# Minibinder variants against thiamine biosynthesis protein ThiS

The site on ThiS, a small sulfur-carrier protein from Pseudomonadota, posed a problem of mixed chemistry. Aliphatic and aromatic side chains lay across its strands and loops among polar groups, and a binder had to cover the former without leaving the latter short of hydrogen-bond partners. All complexes described here were computer models, and every outcome was predicted from them rather than measured.

Target sequence: MRVIFKLYASLGQYLPAEAEDHQVALKVAEGTSPAQLLEQQGVPQAEVHLVLVNGVFIPPGQRNQPLTEGDELAVWPAVAGG

Starting binder: SNLIKLLSEKEKIKLIAELMKEVEKEVYKNYEDKKLAKEFVDKLGNTAVKAIRNKKYEDFIELLILIIKILKNPKIAKKFRDYYKKLQQ

The predicted pose of the binder on its target:
Amino acid sequence: MRVIFKLYASLGQYLPAEAEDHQVALKVAEGTSPAQLLEQQGVPQAEVHLVLVNGVFIPPGQRNQPLTEGDELAVWPAVAGG
Amino acid sequence: SNLIKLLSEKEKIKLIAELMKEVEKEVYKNYEDKKLAKEFVDKLGNTAVKAIRNKKYEDFIELLILIIKILKNPKIAKKFRDYYKKLQQ
């Protein structure tokens, strides 16, 4: 299946070279979850703060639910301090 | 985007404040689960403070614009609503 993968702020360092405007289209195995996709792309879990799928906020306990064809995953990093 | 980079630091901070107000309104309007909506708005508010403190303006402004586009654009909002309903089952 294909998903749109968007990484913002410092997480942009984990995007592949073909990414544009903070995003890339990825082919992933059917039933891949947000947590699995982040792991596959080498994004450390400790750096992940906000996860949106199709604009829906996904709290940490729900990040193992599968994505579907054409889903858009957007991720923001943990920000130090505060 | 490149247009955000043309704004002064003061203009970026003001834009964040304005966008946060609009995002809060749209999140509470579109999220039936008000506990989830509150958790999301609270996390965005904390992120806004940290983004301003660390001068990470452009990427955070882009996130807020994305949220507004999704919740206010009828074509994109259908994808949001369909996915939201799926998660609530």

Each variant was made from, and compared with, the current lead, which at first was the 89-residue starting binder.

1. L36W+Y83E came out far behind in the prediction. In the lead, binder Leu36 on helix 3 rested against target Phe57 and Pro59, while binder Tyr83 on helix 5 covered target Val53 and Val56. The variant could not be placed reliably on ThiS. A bulky indole may have crowded the first patch, or a carboxylate may have suited the valines poorly, but the two effects were not separated.

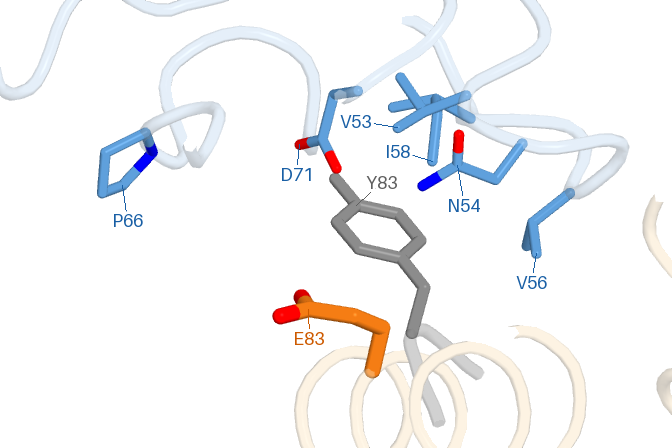
Y83E near target Val53, Val56 and Ile58, with the old side chain gray, the new one orange and target residues blue. Only one of the repeated predictions is pictured each time, with dashes for its possible hydrogen bonds; only those that persist from model to model count as bonds in the text.

2. F60M+Y83V was predicted to bind much more weakly. Binder Phe60 on helix 4 had only grazed target Trp76, whereas binder Tyr83 had lain on the two target valines. No dependable binding mode emerged. Both replacements were nonpolar, which suggested that size or shape mattered at one or both positions.

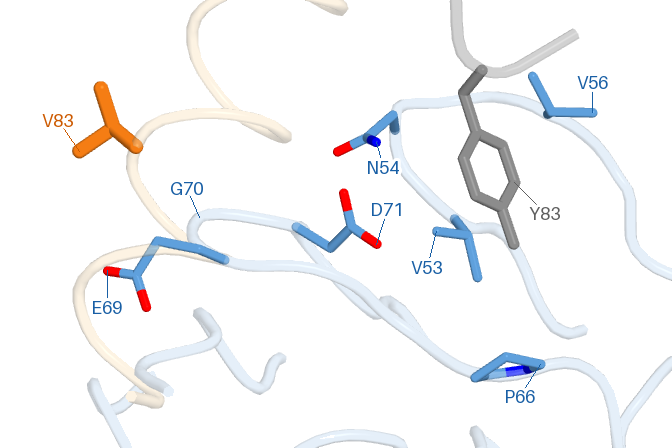
Y83V, overlaid on the lead's pose, with target Val53, Asn54 and Val56.

3. E39D+L63E gave a large predicted loss. Binder Glu39 had leaned on target Phe57, and binder Leu63 on helix 4 had met target Trp76. The variant's position was too uncertain to assign new contacts. Placing a charge against the indole was a plausible cost, although the shorter side chain at position 39 could also have contributed.

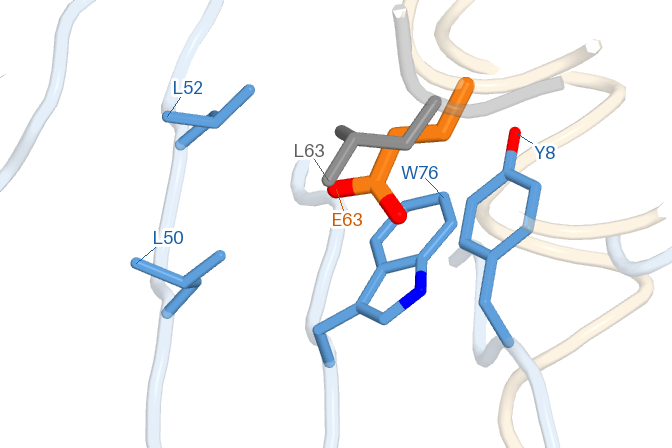
L63E, overlaid on the lead's pose, with target Leu50, Leu52 and Trp76.

4. K79L+L87Q was computed to be strongly unfavorable. On helix 5, binder Lys79 had contacted target Asn54 and hydrogen-bonded to the backbone of target Gly70, while binder Leu87 had just brushed target Val56 and Ile58. The variant yielded no trustworthy complex. A leucine side chain cannot donate a hydrogen bond, which offered one explanation, but neither mutation was tested alone.

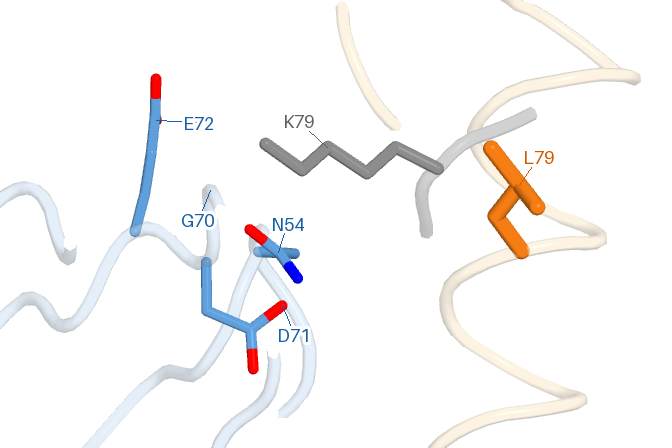
K79L beside target Asn54, Gly70 and Glu72.

5. R53G was predicted to diminish binding sharply. Binder Arg53 on helix 3 had no persistent contact with ThiS, yet the variant lacked a reliable pose. The contacts did not explain this result.

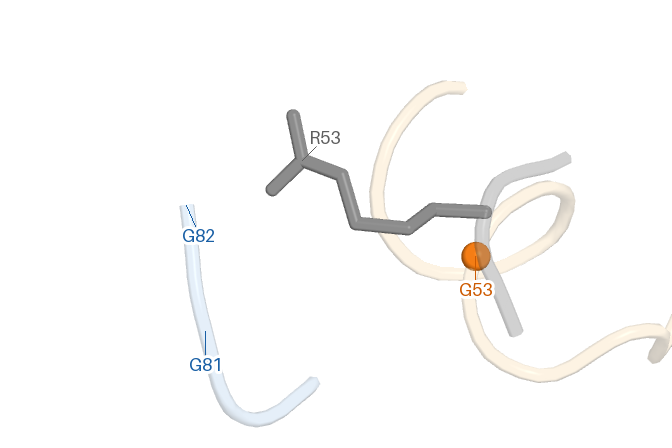
R53G, overlaid on the lead's pose, with target Gly81 and Gly82.

6. Y31F+L66Q fell far behind in the prediction. Binder Tyr31, in a loop, had hydrogen-bonded to the target backbone at Gly55 and Phe57, and binder Leu66 on helix 4 had only skimmed target Lys6, Tyr8 and Ala74. The new complex was too uncertain to interpret. Phenylalanine lacks the tyrosine hydroxyl, so a lost polar anchor was a possible, though unproven, cause.

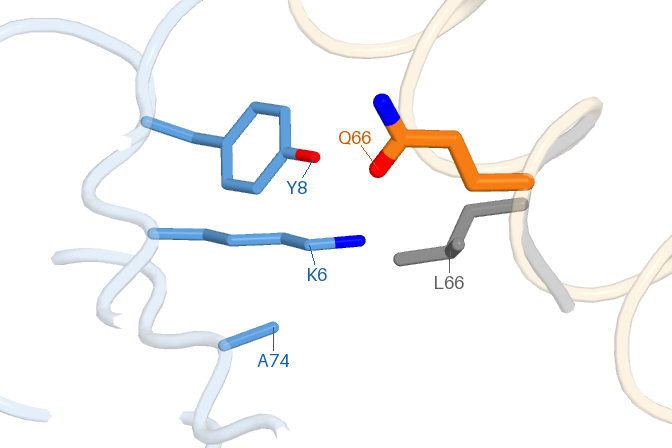
L66Q, overlaid on the lead's pose, with target Lys6, Tyr8 and Ala74.

7. F40W produced a large predicted loss. Binder Phe40 on helix 3 had sat against target Leu52 and Phe57, and with tryptophan there the binder found no convincing placement. Since both side chains are aromatic, the larger indole probably did not fit the space that held the phenyl ring.

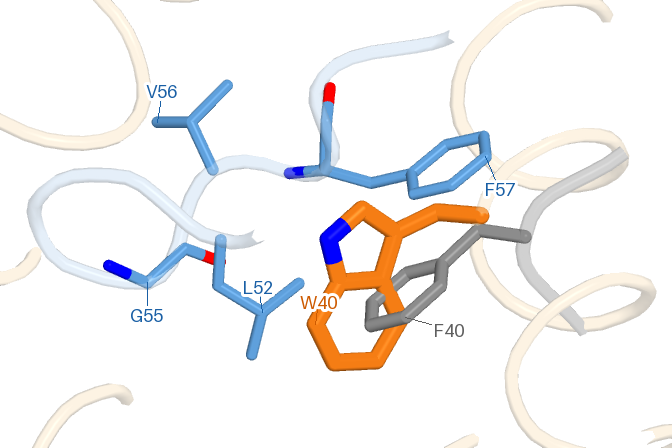
F40W, overlaid on the lead's pose, with target Leu52 and Phe57.

8. R53S was computed to be highly unfavorable. As with glycine, the pose became uncertain although no steady target contact had been removed. The two results suggested an indirect role for binder Arg53, perhaps through its charge or its greater tendency to form a helix.

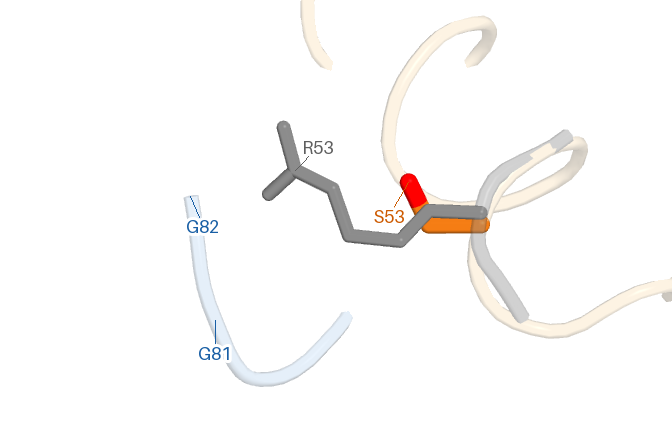
R53S, overlaid on the lead's pose, with target Gly81 and Gly82.

9. F40W+Y83F was predicted to bind far more weakly. The mutations altered the binder rings facing target Leu52 and Phe57 and target Val53 and Val56, respectively, and left no credible pose. F40W had caused a large predicted loss alone, so little could be concluded about the hydroxyl of binder Tyr83. The starting binder remained the current lead.

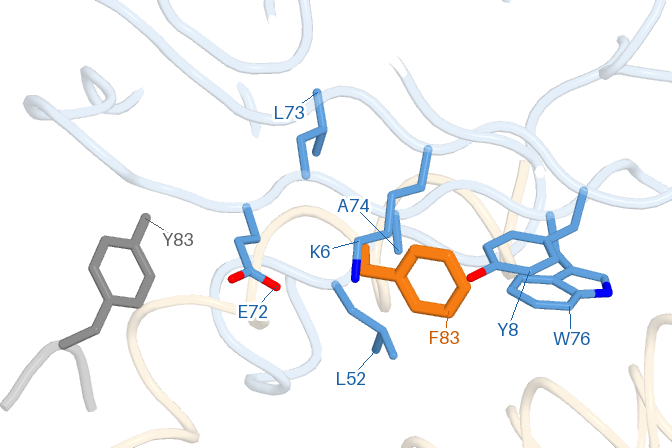
Y83F, overlaid on the lead's pose, with target Tyr8, Leu52 and Trp76.

10. K43F came out ahead in the prediction and became the current lead. Binder Lys43 on helix 3 had lain against target His49, Leu50 and Phe57. Phenylalanine kept these contacts and added target Pro60, and this largely nonpolar patch plausibly preferred an uncharged neighbor. The pose also shifted: binder Glu39, Thr47 and Lys56 gained packing against target Pro59, His49 and Val79, respectively, while binder Leu36 left target Phe57 and binder Ile70 left target Gly55.

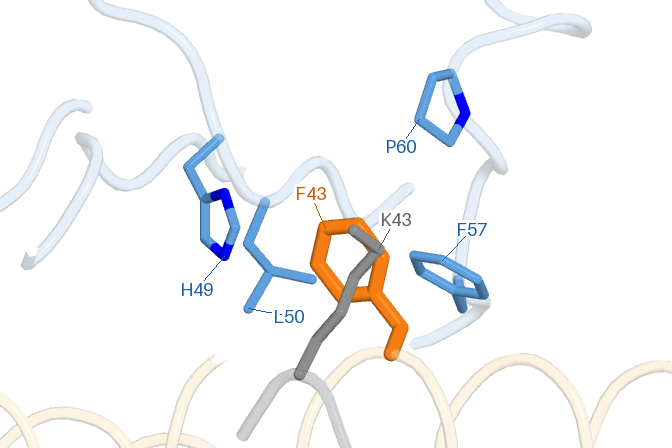
K43F among target His49, Leu50, Phe57 and Pro60.

11. L66Q was predicted to boost binding greatly and was carried forward. In the shifted pose, binder Leu66 had rested on target Tyr8 and Trp76. Glutamine preserved both contacts and added a hydrogen bond to Trp76, so its amide probably supplied a polar partner that leucine could not. Binder Leu63 also reached target Leu50, binder Ile67 met target Trp76, and binder Lys79 bonded again to the target Gly70 backbone. This cast suspicion on Y31F in variant 6, although that variant had come from a different lead.

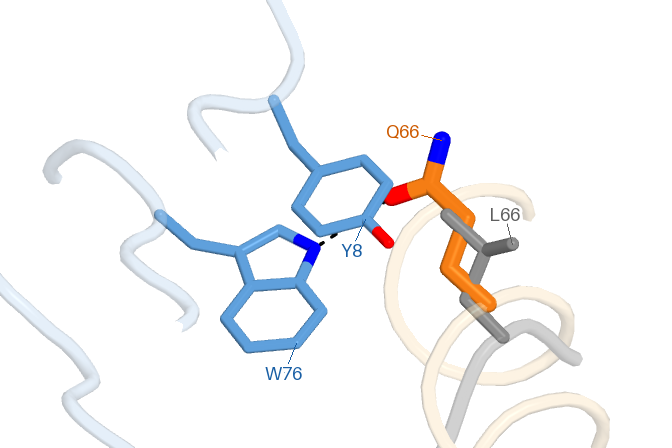
L66Q beside target Tyr8 and Trp76.

12. E39V left predicted binding essentially unchanged and was not kept. Binder Glu39 had touched target Phe57 and Pro59, whereas valine reached only Phe57. Among other changes, target Glu72 lost its salt bridge to binder Lys79 but gained contact with binder Ile76. The charge at position 39 therefore appeared dispensable.

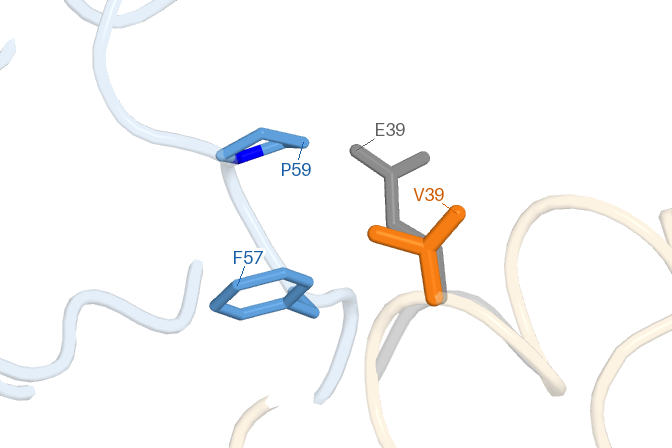
E39V beside target Phe57 and Pro59.

13. N73D+F80R was computed to be favorable, and both mutations entered the current lead. Binder loop position 73 had no lasting target contact before or after, and arginine at position 80 on helix 5 lay against target Val56 as phenylalanine had. The new contacts arose elsewhere, between binder Ile70 and target Leu52 and between binder Ile76 and target Glu72. The benefit may have been indirect, and neither mutation could be credited alone.

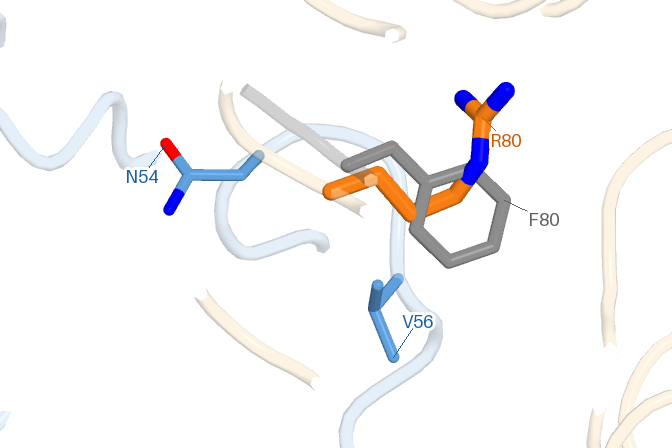
F80R beside target Asn54 and Val56.

14. F43A came out level in the prediction and was not adopted. Where binder Phe43 had covered four target residues, alanine scarcely reached Leu50 and Phe57. New contacts may have compensated, with binder Leu36, Tyr83 and Tyr84 meeting target Phe57, Val53 and Val56, respectively. The predicted gain from K43F may thus have owed more to removing lysine than to adding a ring.

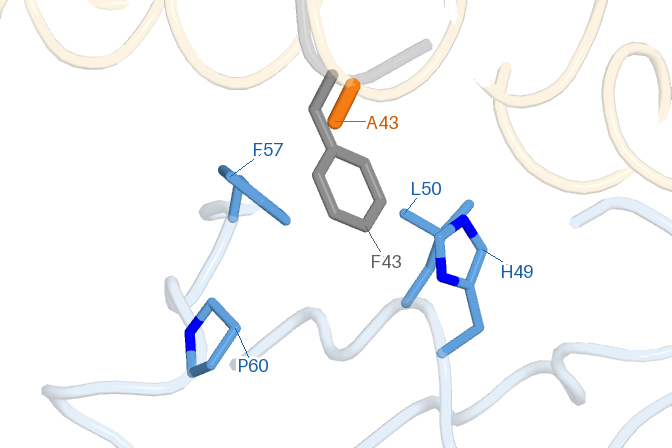
F43A among target His49, Leu50, Phe57 and Pro60.

15. L63M+R80V was computed to be neutral, so the current lead stood. Methionine retained the leucine's contacts with target Leu50 and Trp76, and valine took the arginine's place on target Val56. Binder Leu71 gained target Gly55, while losses included the hydrogen bond from binder Lys86 to target Thr68. Both replacements apparently offered enough nonpolar surface for their patches.

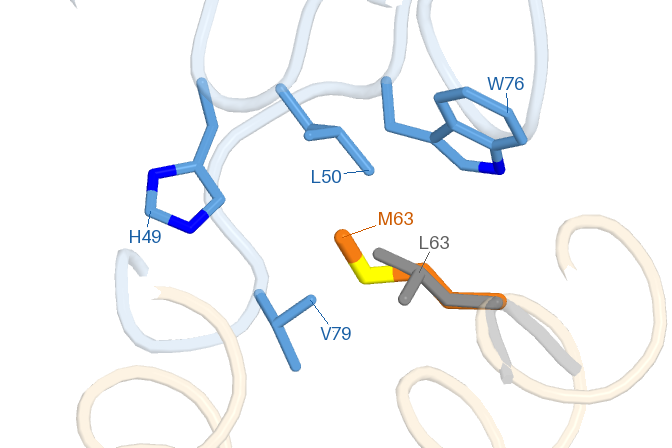
L63M near target Leu50, Trp76 and Val79.

16. F43Y brought neither a predicted gain nor a loss and was set aside. Tyrosine kept all four contacts of binder Phe43 and added hydrogen bonds to the side chain and backbone of target His49, while binder Ile70 parted from target Leu52. The new bonds may only have repaid the cost of stripping water from the groups involved.

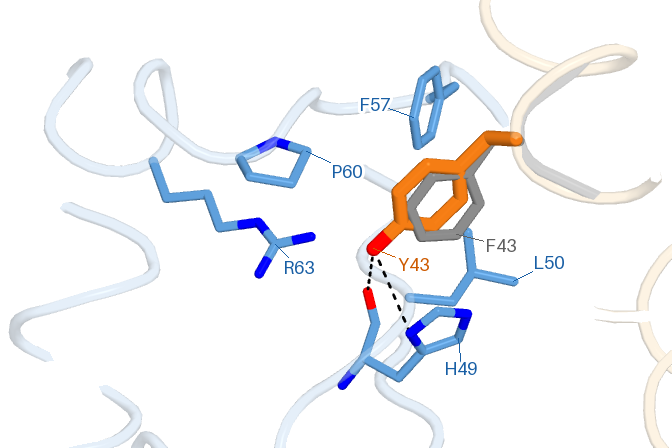
F43Y among target His49, Leu50, Phe57 and Pro60.

17. L44W was predicted to bind more weakly and was dropped. Binder Leu44 on helix 3 had hardly reached target Leu50, and tryptophan made fuller contact. Helix 5 gained contacts too, but binder Phe40, Glu39 and Tyr31 lost their packing against target Leu52, Pro59 and Gly55, respectively. The added bulk probably disturbed the fit of these other residues.

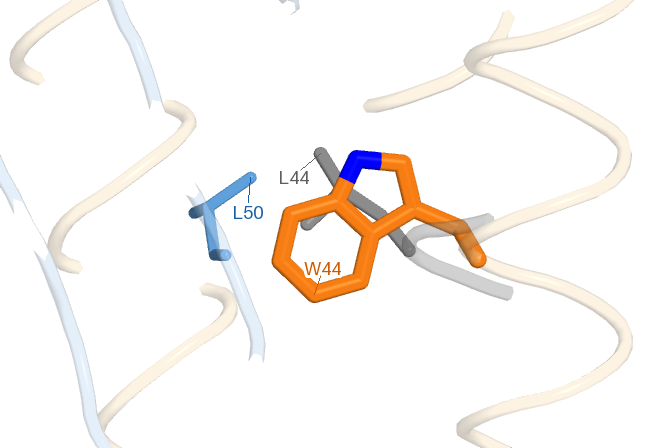
L44W beside target Leu50.

The best design overall was variant 13, which carried K43F+L66Q+N73D+F80R. It was predicted to bind much more tightly than the starting binder, and its interface was modelled with confidence.

Final binder: SNLIKLLSEKEKIKLIAELMKEVEKEVYKNYEDKKLAKEFVDFLGNTAVKAIRNKKYEDFIELLIQIIKILKDPKIAKKRRDYYKKLQQ

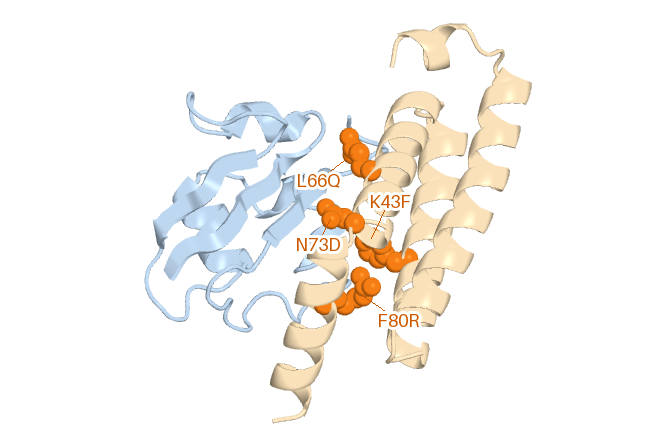
The final complex, with ThiS pale blue, the binder pale orange and side chains that differ from the start as orange spheres.

The predictions favored a nonpolar core in which binder Phe40, Leu63, Ile67 and Ile70 covered target Leu50, Leu52, Phe57 and Trp76. Around it sat polar partners, most clearly binder Gln66 bonding to target Trp76. Binder Tyr31 and Lys79 bonded to the target backbone and binder Tyr83 covered target Val56, though these three were only mutated alongside other positions. Binder position 43 favored an uncharged side chain, with phenylalanine, tyrosine and alanine about equal, while positions 39 and 80 accepted either charged or nonpolar residues. The predictions argued against tryptophan at binder positions 40 and 44, against glycine or serine in place of Arg53 and, less certainly, against acidic side chains at positions 63 and 83.